# Antibody mutants against a basic patch on a DUF6950 protein

The target was a DUF6950 domain-containing protein from Hyphomicrobiales. Its site, rich in lysine and arginine, comprised a helix and the loops on either side.

Target sequence: MKHPDWEKRLVAVTERHLRTPCVWGEDDCLLTVADAIEAMTGTDHAADIRGKYKSKTGAYRLIKKRGYPDLASVLGSLFEGIPPAIAMRGDVGIYDSTAGYFTEYGFALKADDGLRFIPRTMVDKAFKVT

Starting antibody Fv: VH: QVQLQESGPGLVKPSETLSLTCTVSGFSVSNADWHWVRQAPGKGLEWLGVIYGNGLTDYNTPFTSRLTISVDTSKNQFSLKLSSVTAADTAVYYCAREDDIYLAHWGQGTLVTVSS VL: EIVLTQSPDFQSVTPKEKVTITCRASQSVSDGLHWYQQKPDQSPKLLIKHADKLESGIPSRFSGSGSGTDFTLTINSLEAEDAATYYCQQILNPPMTFGQGTKLEIK

Computed backbone of the complex, before any changes:
């Protein structure tokens, strides 16, 4: 369930991450998407893994230990899959095995020194956030 | 009391497949994560890979094209297959159970020699 | 890949002496560094977990310390039975890696 002002909250979380460096276990692509979902819905789906890994491969090891072969399967366990072409602002997705979320500026991905945005046409999989 | 025992052929010809089995007793193979580690004669320990209790795997990068780790829950065993072996694959092979992020339970090890 | 570098590679020691072995990680592993003892023709045996936690059944003369990149295994009063090769290990940043080993021999 999204907050009534979820659009404003999504903008605020996006601005917070815009210039925030990638730090695995604190502010990485997985946790950035979790932060966006939490901003919109009030639910932190990553609460039990924050600070529990120190690298990309450590994050993927943790996900595998929980029964998920990749990030797409994590998102699919939380939300219904949809074609990327119909994904809306606030939905989440996968590009090149990396998690991101849709904004009015494009599909947001966590990079080394903040966020970057790519065209929605490059997104491999999308999931509807409810 | 958990016990692990490696078994398999001690001699394998070059280019063939090395196949080992770890038999687990005193604990269900489905309830832990299981590793293969090897040690060439006179050398250090080298991690090969892991099979998680849920059946997913991770392999060390040099072995991703040649290594398969699998589990047989009906026999409470997990196995290693390493294809296209060379003399460089001669080693003592250990199976081990992960407790958290360390290995507290090890098998006795089995020497596999790759020779014509 | 995290490289673990132990020092020294080899040490000849006298019983009752204090022995210090170091392990340096090429990147931080926090406290996710573990120590193993391997005697000739035996499997590795866990000594210290999470940098400084003594495994059950291990003599109290063994201790560990450190965090981040620099770790130390200490044997306060060496016994003859402690002649072995010692390895540090991490998997917090996969792949799992081991140090190259430190061999202790009795003088």
């Amino acid at each position: 369930m999204k907050h009534p002002d979820w659009e404003k909250r999504l903008v605020a979380v996006t601005e917070r991450h815009l210039r925030t460096p990638c730090v695995w276990g604190e502010d990485d692509c997985l946790l950035t998407v979790a932060d966006a979902i939490e901003a919109m819905t009030g639910t932190d789906h990553a609460a039990d893994i924050r600070g529990k890994y120190k690298s990309k491969t450590g994050a993927y090891r943790l996900i595998k230990k929980r029964g998920y072969p990749d990030l797409a399967s994590v998102l699919g366990s939380l939300f219904e899959g949809i074609p990327p072409a119909i994904a809306m602002r606030g939905d989440v997705g996968i590009y090149d095995s990396t998690a991101g979320y849709f904004t009015e500026y494009g599909f947001a991905l966590k990079a080394d020194d903040g966020l970057r945005f790519i065209p929605r046409t490059m997104v491999d999989k999308a999931f509807k956030v409810t | 009391q958990v016990q692990l025992q490696e078994s398999g052929p001690g001699l394998v010809k070059p280019s063939e497949t090395l196949s080992l089995t770890c038999t687990v007793s005193g604990f269900s193979v489905s309830n832990a994560d299981w590793h293969w580690v090897r040690q060439a004669p006179g050398k250090g320990l080298e991690w090969l890979g892991v099979i998680y209790g849920n059946g997913l795997t991770d392999y060390n990068t040099p072995f991703t094209s040649r290594l398969t780790i699998s589990v047989d829950t009906s026999k409470n065993q997990f196995s290693l297959k390493l294809s296209s072996v060379t003399a460089a694959d001669t080693a003592v092979y250990y199976c081990a159970r992960e407790d958290d992020i360390y290995l507290a339970h090890w098998g006795q090890g089995t020497l596999v020699t790759v020779s014509s | 890949e995290i490289v673990l570098t132990q020092s020294p590679d080899f040490q000849s020691v006298t019983p009752k002496e204090k022995v210090t072995i170091t392990c340096r990680a090429s990147q931080s592993v926090s406290d996710g560094l573990h120590w193993y003892q391997q005697k000739p023709d035996q499997s590795p045996k866990l000594l210290i977990k999470h940098a400084d936690k003594l495994e059950s059944g291990i003599p109290s003369r063994f201790s560990g310390s450190g965090s981040g990149t620099d770790f130390t295994l200490t044997i306060n009063s060496l016994e003859a039975e402690d002649a072995a090769t010692y390895y540090c290990q991490q998997i917090l940043n996969p792949p799992m890696t081991f140090g190259q080993g430190t061999k202790l021999e009795i003088k």

The target's helix presented T57, G58, R61 and K64 to R66, flanked by loop residues K52 to S55 and G67 to P69. Antibody residues are marked heavy or light and numbered sequentially along each chain. All structures, and all effects on binding, were computed rather than measured.

## 1. Heavy N54K

The predicted effect of heavy N54K was a large increase in binding. The asparagine, in CDR-H2, had hydrogen-bonded to the backbone of target K64 and K65, whereas the lysine lay against target R66 and G67. Its long side chain may have fitted the helix end well enough to offset the lost bonds and the added positive charge. The change was carried forward.

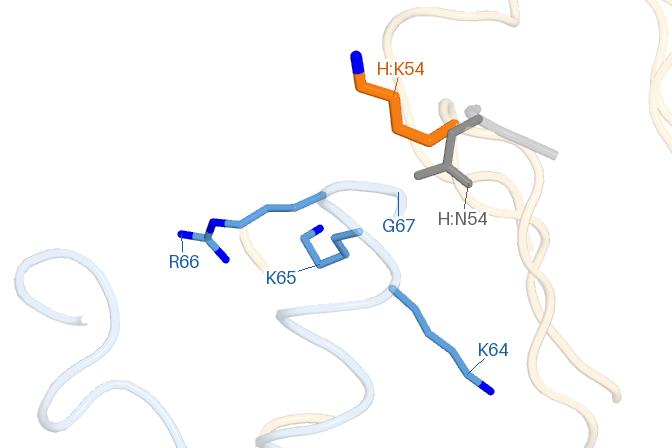
Heavy N54K beside target K64 to G67, with the old side chain gray, the new one orange and target residues blue. The close-ups each come from a single predicted structure, whose polar contacts are dashed; the text goes by what most predictions agree on, which may be fewer bonds.

## 2. Heavy D58E and light S30R

Placing heavy D58E and light S30R in the best design so far greatly weakened predicted binding. Heavy E58 kept the salt bridge to target K64 but no longer packed against it, and the backbone of heavy T57 lost its hydrogen bond to that lysine. In CDR-L1, the arginine traded serine's hydrogen bond to target K54 for one to the backbone of target G51. Either change could have been responsible.

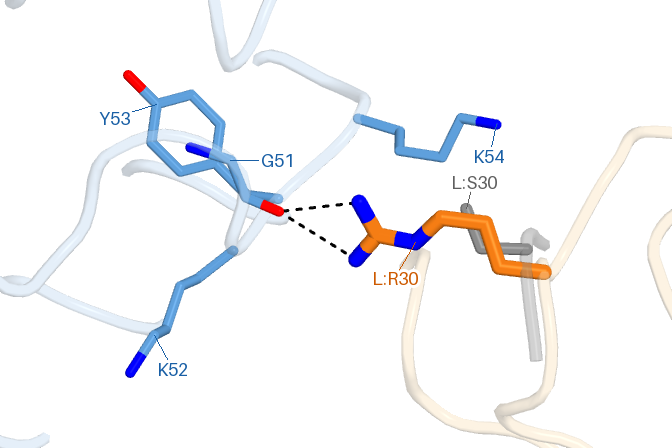
Light S30R with target G51 to K54.

## 3. Heavy D33E and light L92W

Modelling estimated that heavy D33E with light L92W diminished binding. The CDR-H1 glutamate retained the salt bridge to target K65 and added packing, while the CDR-L3 tryptophan rested on target K54 as leucine had. However, heavy T57 and light P94 lost their backbone hydrogen bonds to the target, suggesting that the extra bulk shifted the fit.

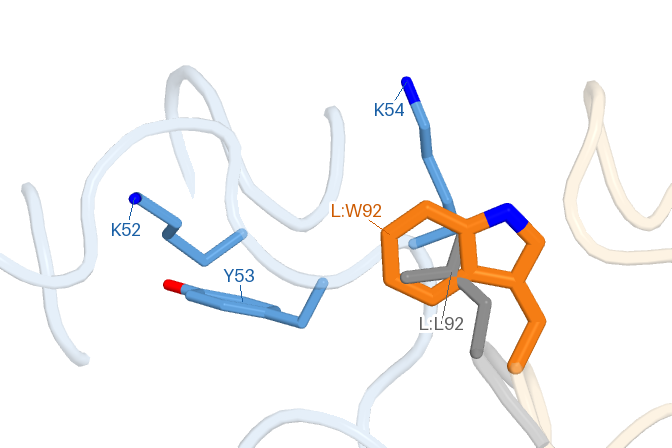
Light L92W beside target K52, Y53 and K54.

## 4. Heavy L56A and heavy D58E

For heavy L56A with heavy D58E, the computed verdict was a severely impaired binder. The antibody could not be placed reliably, so its new contacts were unknown. Heavy L56 had covered target K64, G67, Y68 and P69, a surface probably too broad for alanine, though the accompanying glutamate may also have contributed.

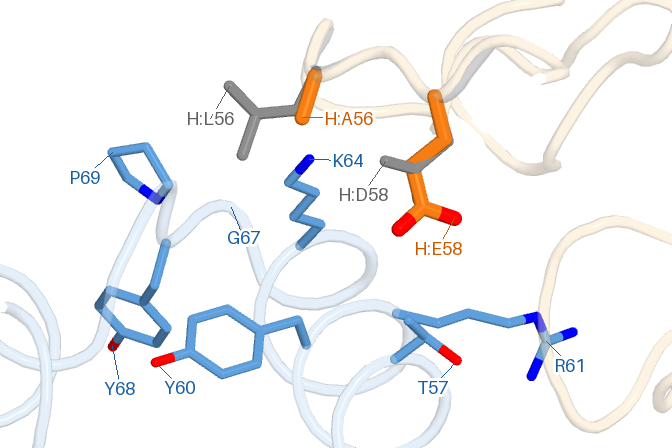
Heavy L56A and D58E laid onto the earlier pose, near target R61, K64 and G67 to P69.

## 5. Heavy L56E and light N93Q

For the mutant combining heavy L56E and light N93Q, predicted affinity declined steeply. Again, no dependable pose emerged. A carboxylate may have been costly to bury where leucine had packed, even on a basic target, and the longer glutamine might have disturbed the hydrogen bond between light N93 and target S55.

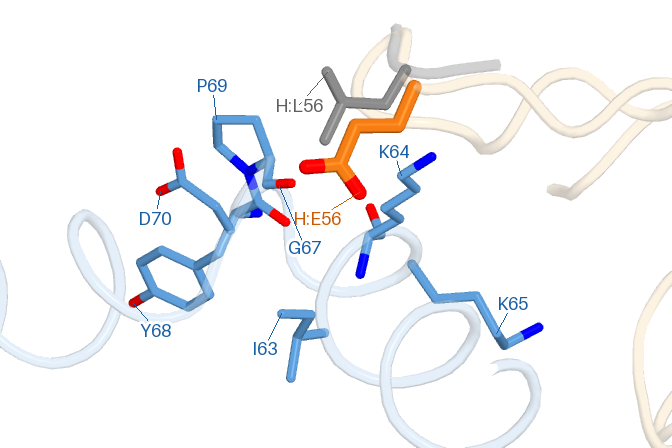
Heavy L56E laid onto the earlier pose, near target K64 and G67 to D70.

## 6. Light S30A and light I91V

With light S30A and light I91V introduced, binding was expected to weaken sharply. Alanine lacked the hydroxyl that had bonded to target K54. Valine, one carbon smaller than isoleucine, still leaned on target R61, but light P94 lost its backbone hydrogen bond to target T57. The costs of the two truncations could not be separated.

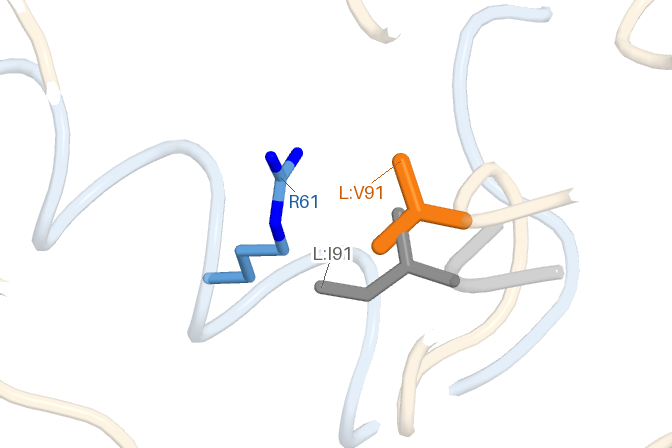
Light I91V with target R61.

## 7. Light L92F

Light L92F made essentially no difference to predicted binding. Leucine had packed against target K54 alone, and the ring reached target K52 and Y53 as well. Covering more of this loop apparently earned little, and the leucine stayed.

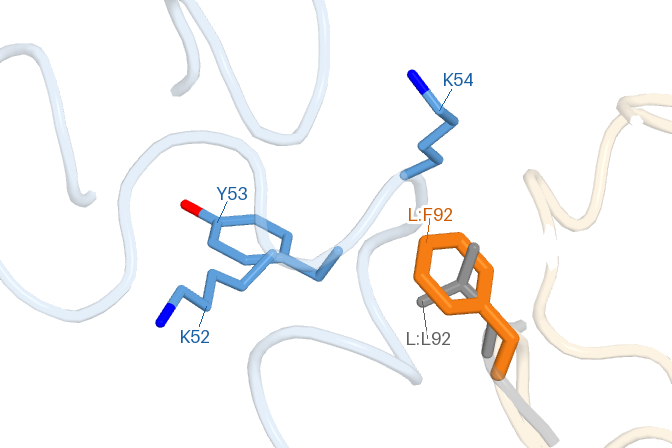
Light L92F alongside target K52, Y53 and K54.

## 8. Heavy Y52F and light P94V

Together, heavy Y52F and light P94V greatly weakened modelled binding. Without its hydroxyl, the heavy-chain ring still lay against target R61, K64 and K65. The clearer disruption was in CDR-L3: proline had nestled against target T57, G58 and R61, whereas valine only grazed the helix and lost the backbone hydrogen bond. Neither change was tested alone.

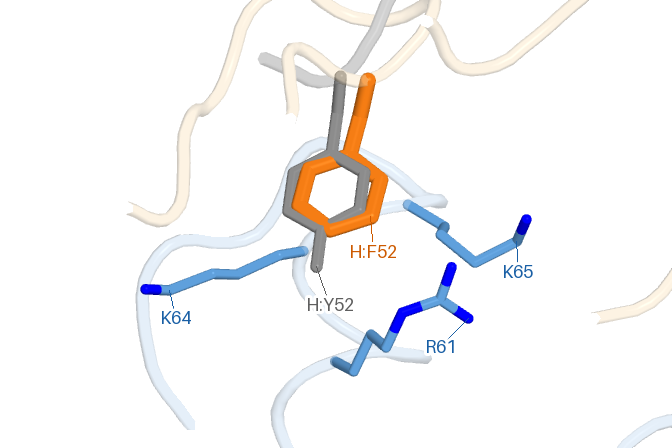
Heavy Y52F with target R61, K64 and K65.

## 9. Heavy I101Q

The model estimated that heavy I101Q boosted binding. Both side chains at this CDR-H3 position only brushed target R61, and heavy D58 lost its packing against target K64, so the contacts did not explain the gain. Perhaps a polar amide suited the charged rim better than isoleucine. This became the best design so far.

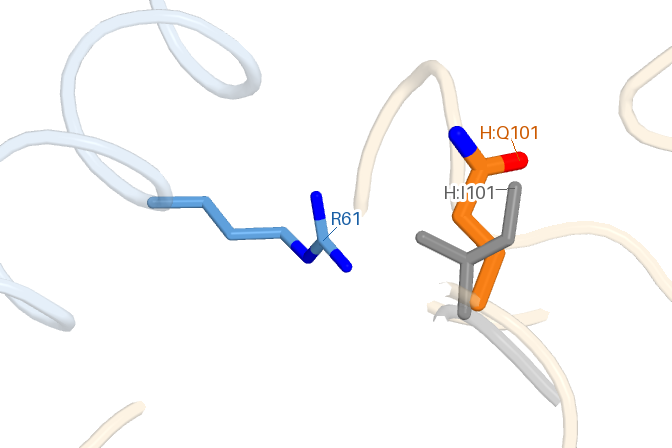
Heavy I101Q near target R61.

## 10. Light P94F

The light P94F mutant was predicted to be a roughly equivalent binder. Phenylalanine packed against target T57 and R61 but gave up the backbone hydrogen bond and the contact with target G58. Elsewhere, heavy E98 lost its salt bridge to target K65, while new ones linked heavy D33 to target R61 and light D31 to target K54. These and other rearrangements may have cancelled out, and proline was retained.

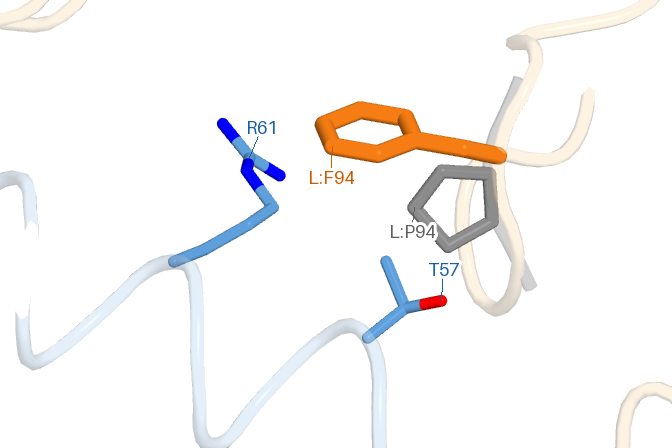
Light P94F with target T57 and R61, the old antibody laid onto the new pose.

## 11. Heavy L56I

For heavy L56I, computed affinity declined. Isoleucine met the same target residues as leucine, but neighbouring heavy T57 lost its backbone hydrogen bond to target K64. Branching closer to the main chain may have altered how CDR-H2 sat.

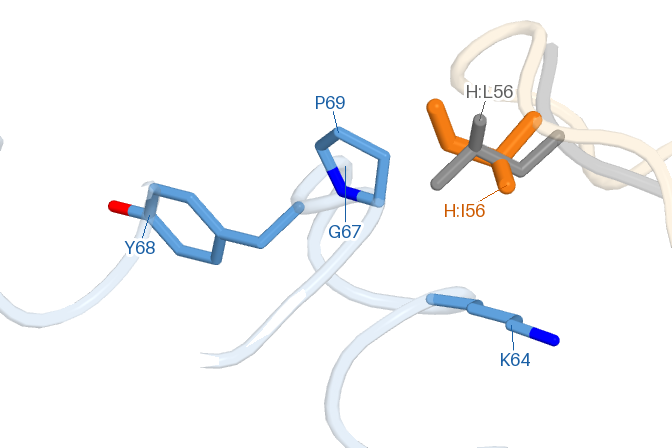
Heavy L56I with target K64, G67, Y68 and P69.

## 12. Heavy L56F

Introducing heavy L56F was expected to weaken binding. The ring covered the same patch as leucine, yet heavy T57 and light P94 both lost their backbone hydrogen bonds to the target. Taken with isoleucine, this suggested that shape mattered here as well as hydrophobicity.

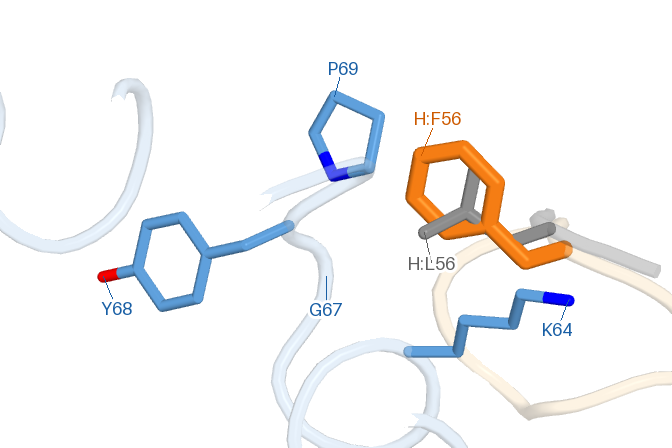
Heavy L56F beside target K64, G67, Y68 and P69.

## 13. Heavy G53S and light N93V

Heavy G53S with light N93V gave a predicted increase in binding. The serine lightly touched target K65, where glycine had made no consistent contact. The valine gave up asparagine's hydrogen bond to target S55 and merely skimmed target K54, S55 and T57. Such faint contacts left the improvement unexplained, and both changes were carried forward as a pair.

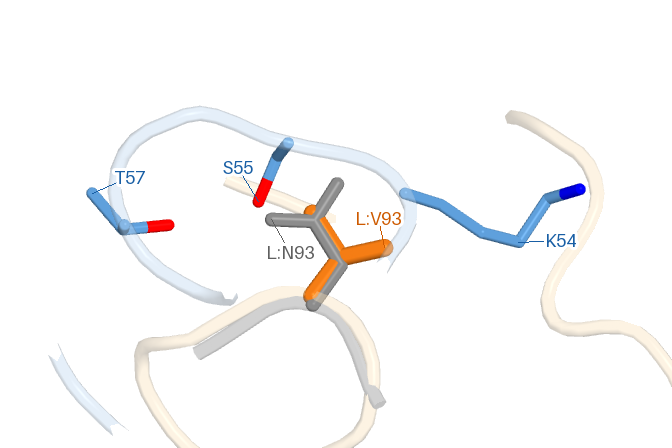
Light N93V near target K54, S55 and T57.

## 14. Heavy K54R and light P94N

Adding heavy K54R and light P94N greatly weakened predicted binding. Arginine lay against target R66 and G67 as lysine had, although heavy T57 lost its bond to target K64. Light N94 surrendered proline's packing and hydrogen bond. Since phenylalanine had kept much of that packing and been tolerated, losing touch with the helix was a plausible cause, but the arginine could not be cleared.

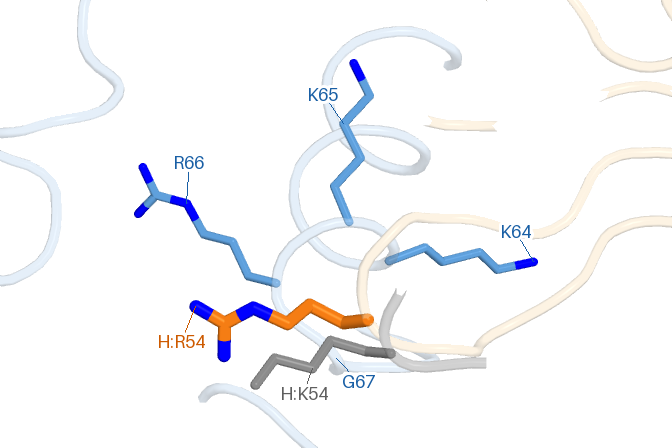
Heavy K54R with target K64 to G67.

## 15. Heavy L56Y and light I91Y

Modelling estimated that heavy L56Y with light I91Y diminished binding severely. Both tyrosines kept their predecessors' packing partners, and the backbone of light Y91 gained a hydrogen bond to target R61. However, heavy E98 lost its salt bridge to that arginine, and the backbone bonds from heavy T57 and light P94 to the target disappeared. One or both rings were probably too bulky.

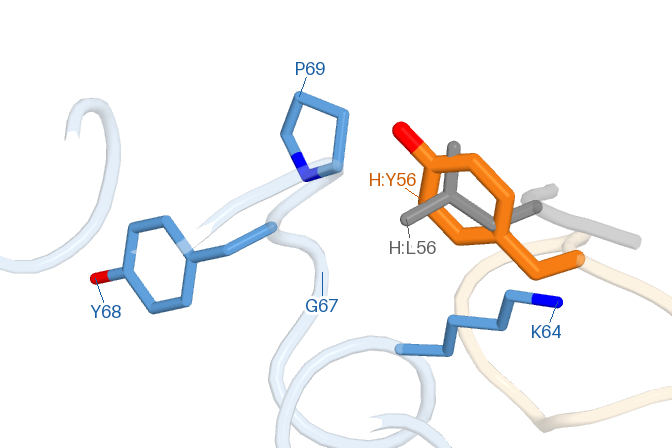
Heavy L56Y with target K64, G67, Y68 and P69.

## What the predictions favor

The best design overall was mutant 13, carrying heavy G53S, N54K and I101Q with light N93V. It had a confidently modelled interface and was predicted to bind far better than the start.

Final sequence: VH: QVQLQESGPGLVKPSETLSLTCTVSGFSVSNADWHWVRQAPGKGLEWLGVIYSKGLTDYNTPFTSRLTISVDTSKNQFSLKLSSVTAADTAVYYCAREDDQYLAHWGQGTLVTVSS VL: EIVLTQSPDFQSVTPKEKVTITCRASQSVSDGLHWYQQKPDQSPKLLIKHADKLESGIPSRFSGSGSGTDFTLTINSLEAEDAATYYCQQILVPPMTFGQGTKLEIK

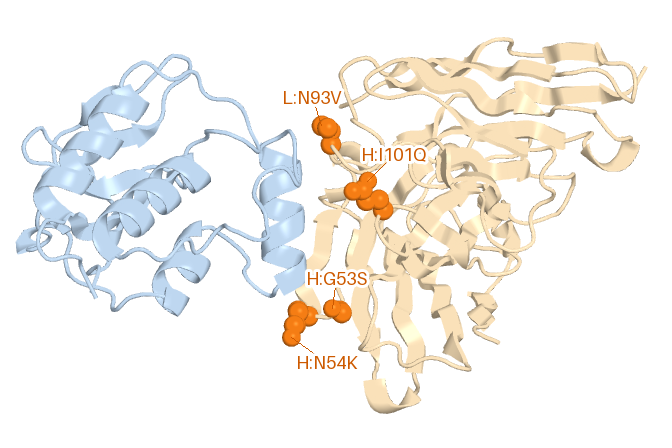
The final complex, with the target pale blue, the antibody pale orange and side chains that differ from the start as orange spheres.

The predictions favor acidic side chains facing the basic helix: heavy D33 at target K65, heavy D58 at target K64, and heavy E98 at target R61 and K65. Aromatic heavy Y52 and nonpolar light I91 and L92 supply packing. At the helix end, they favor lysine at heavy 54, leucine at heavy 56 and an intact backbone bond from heavy T57 to target K64. Light 94 appears to need a residue that packs against the helix, as proline and phenylalanine did. At the rim, glutamine is preferred at heavy 101, as is heavy S53 paired with light V93.

They argue against replacing heavy L56, even conservatively. On the less certain evidence of paired changes, they also disfavor lengthening heavy D33 or D58, resizing light I91 and replacing light S30.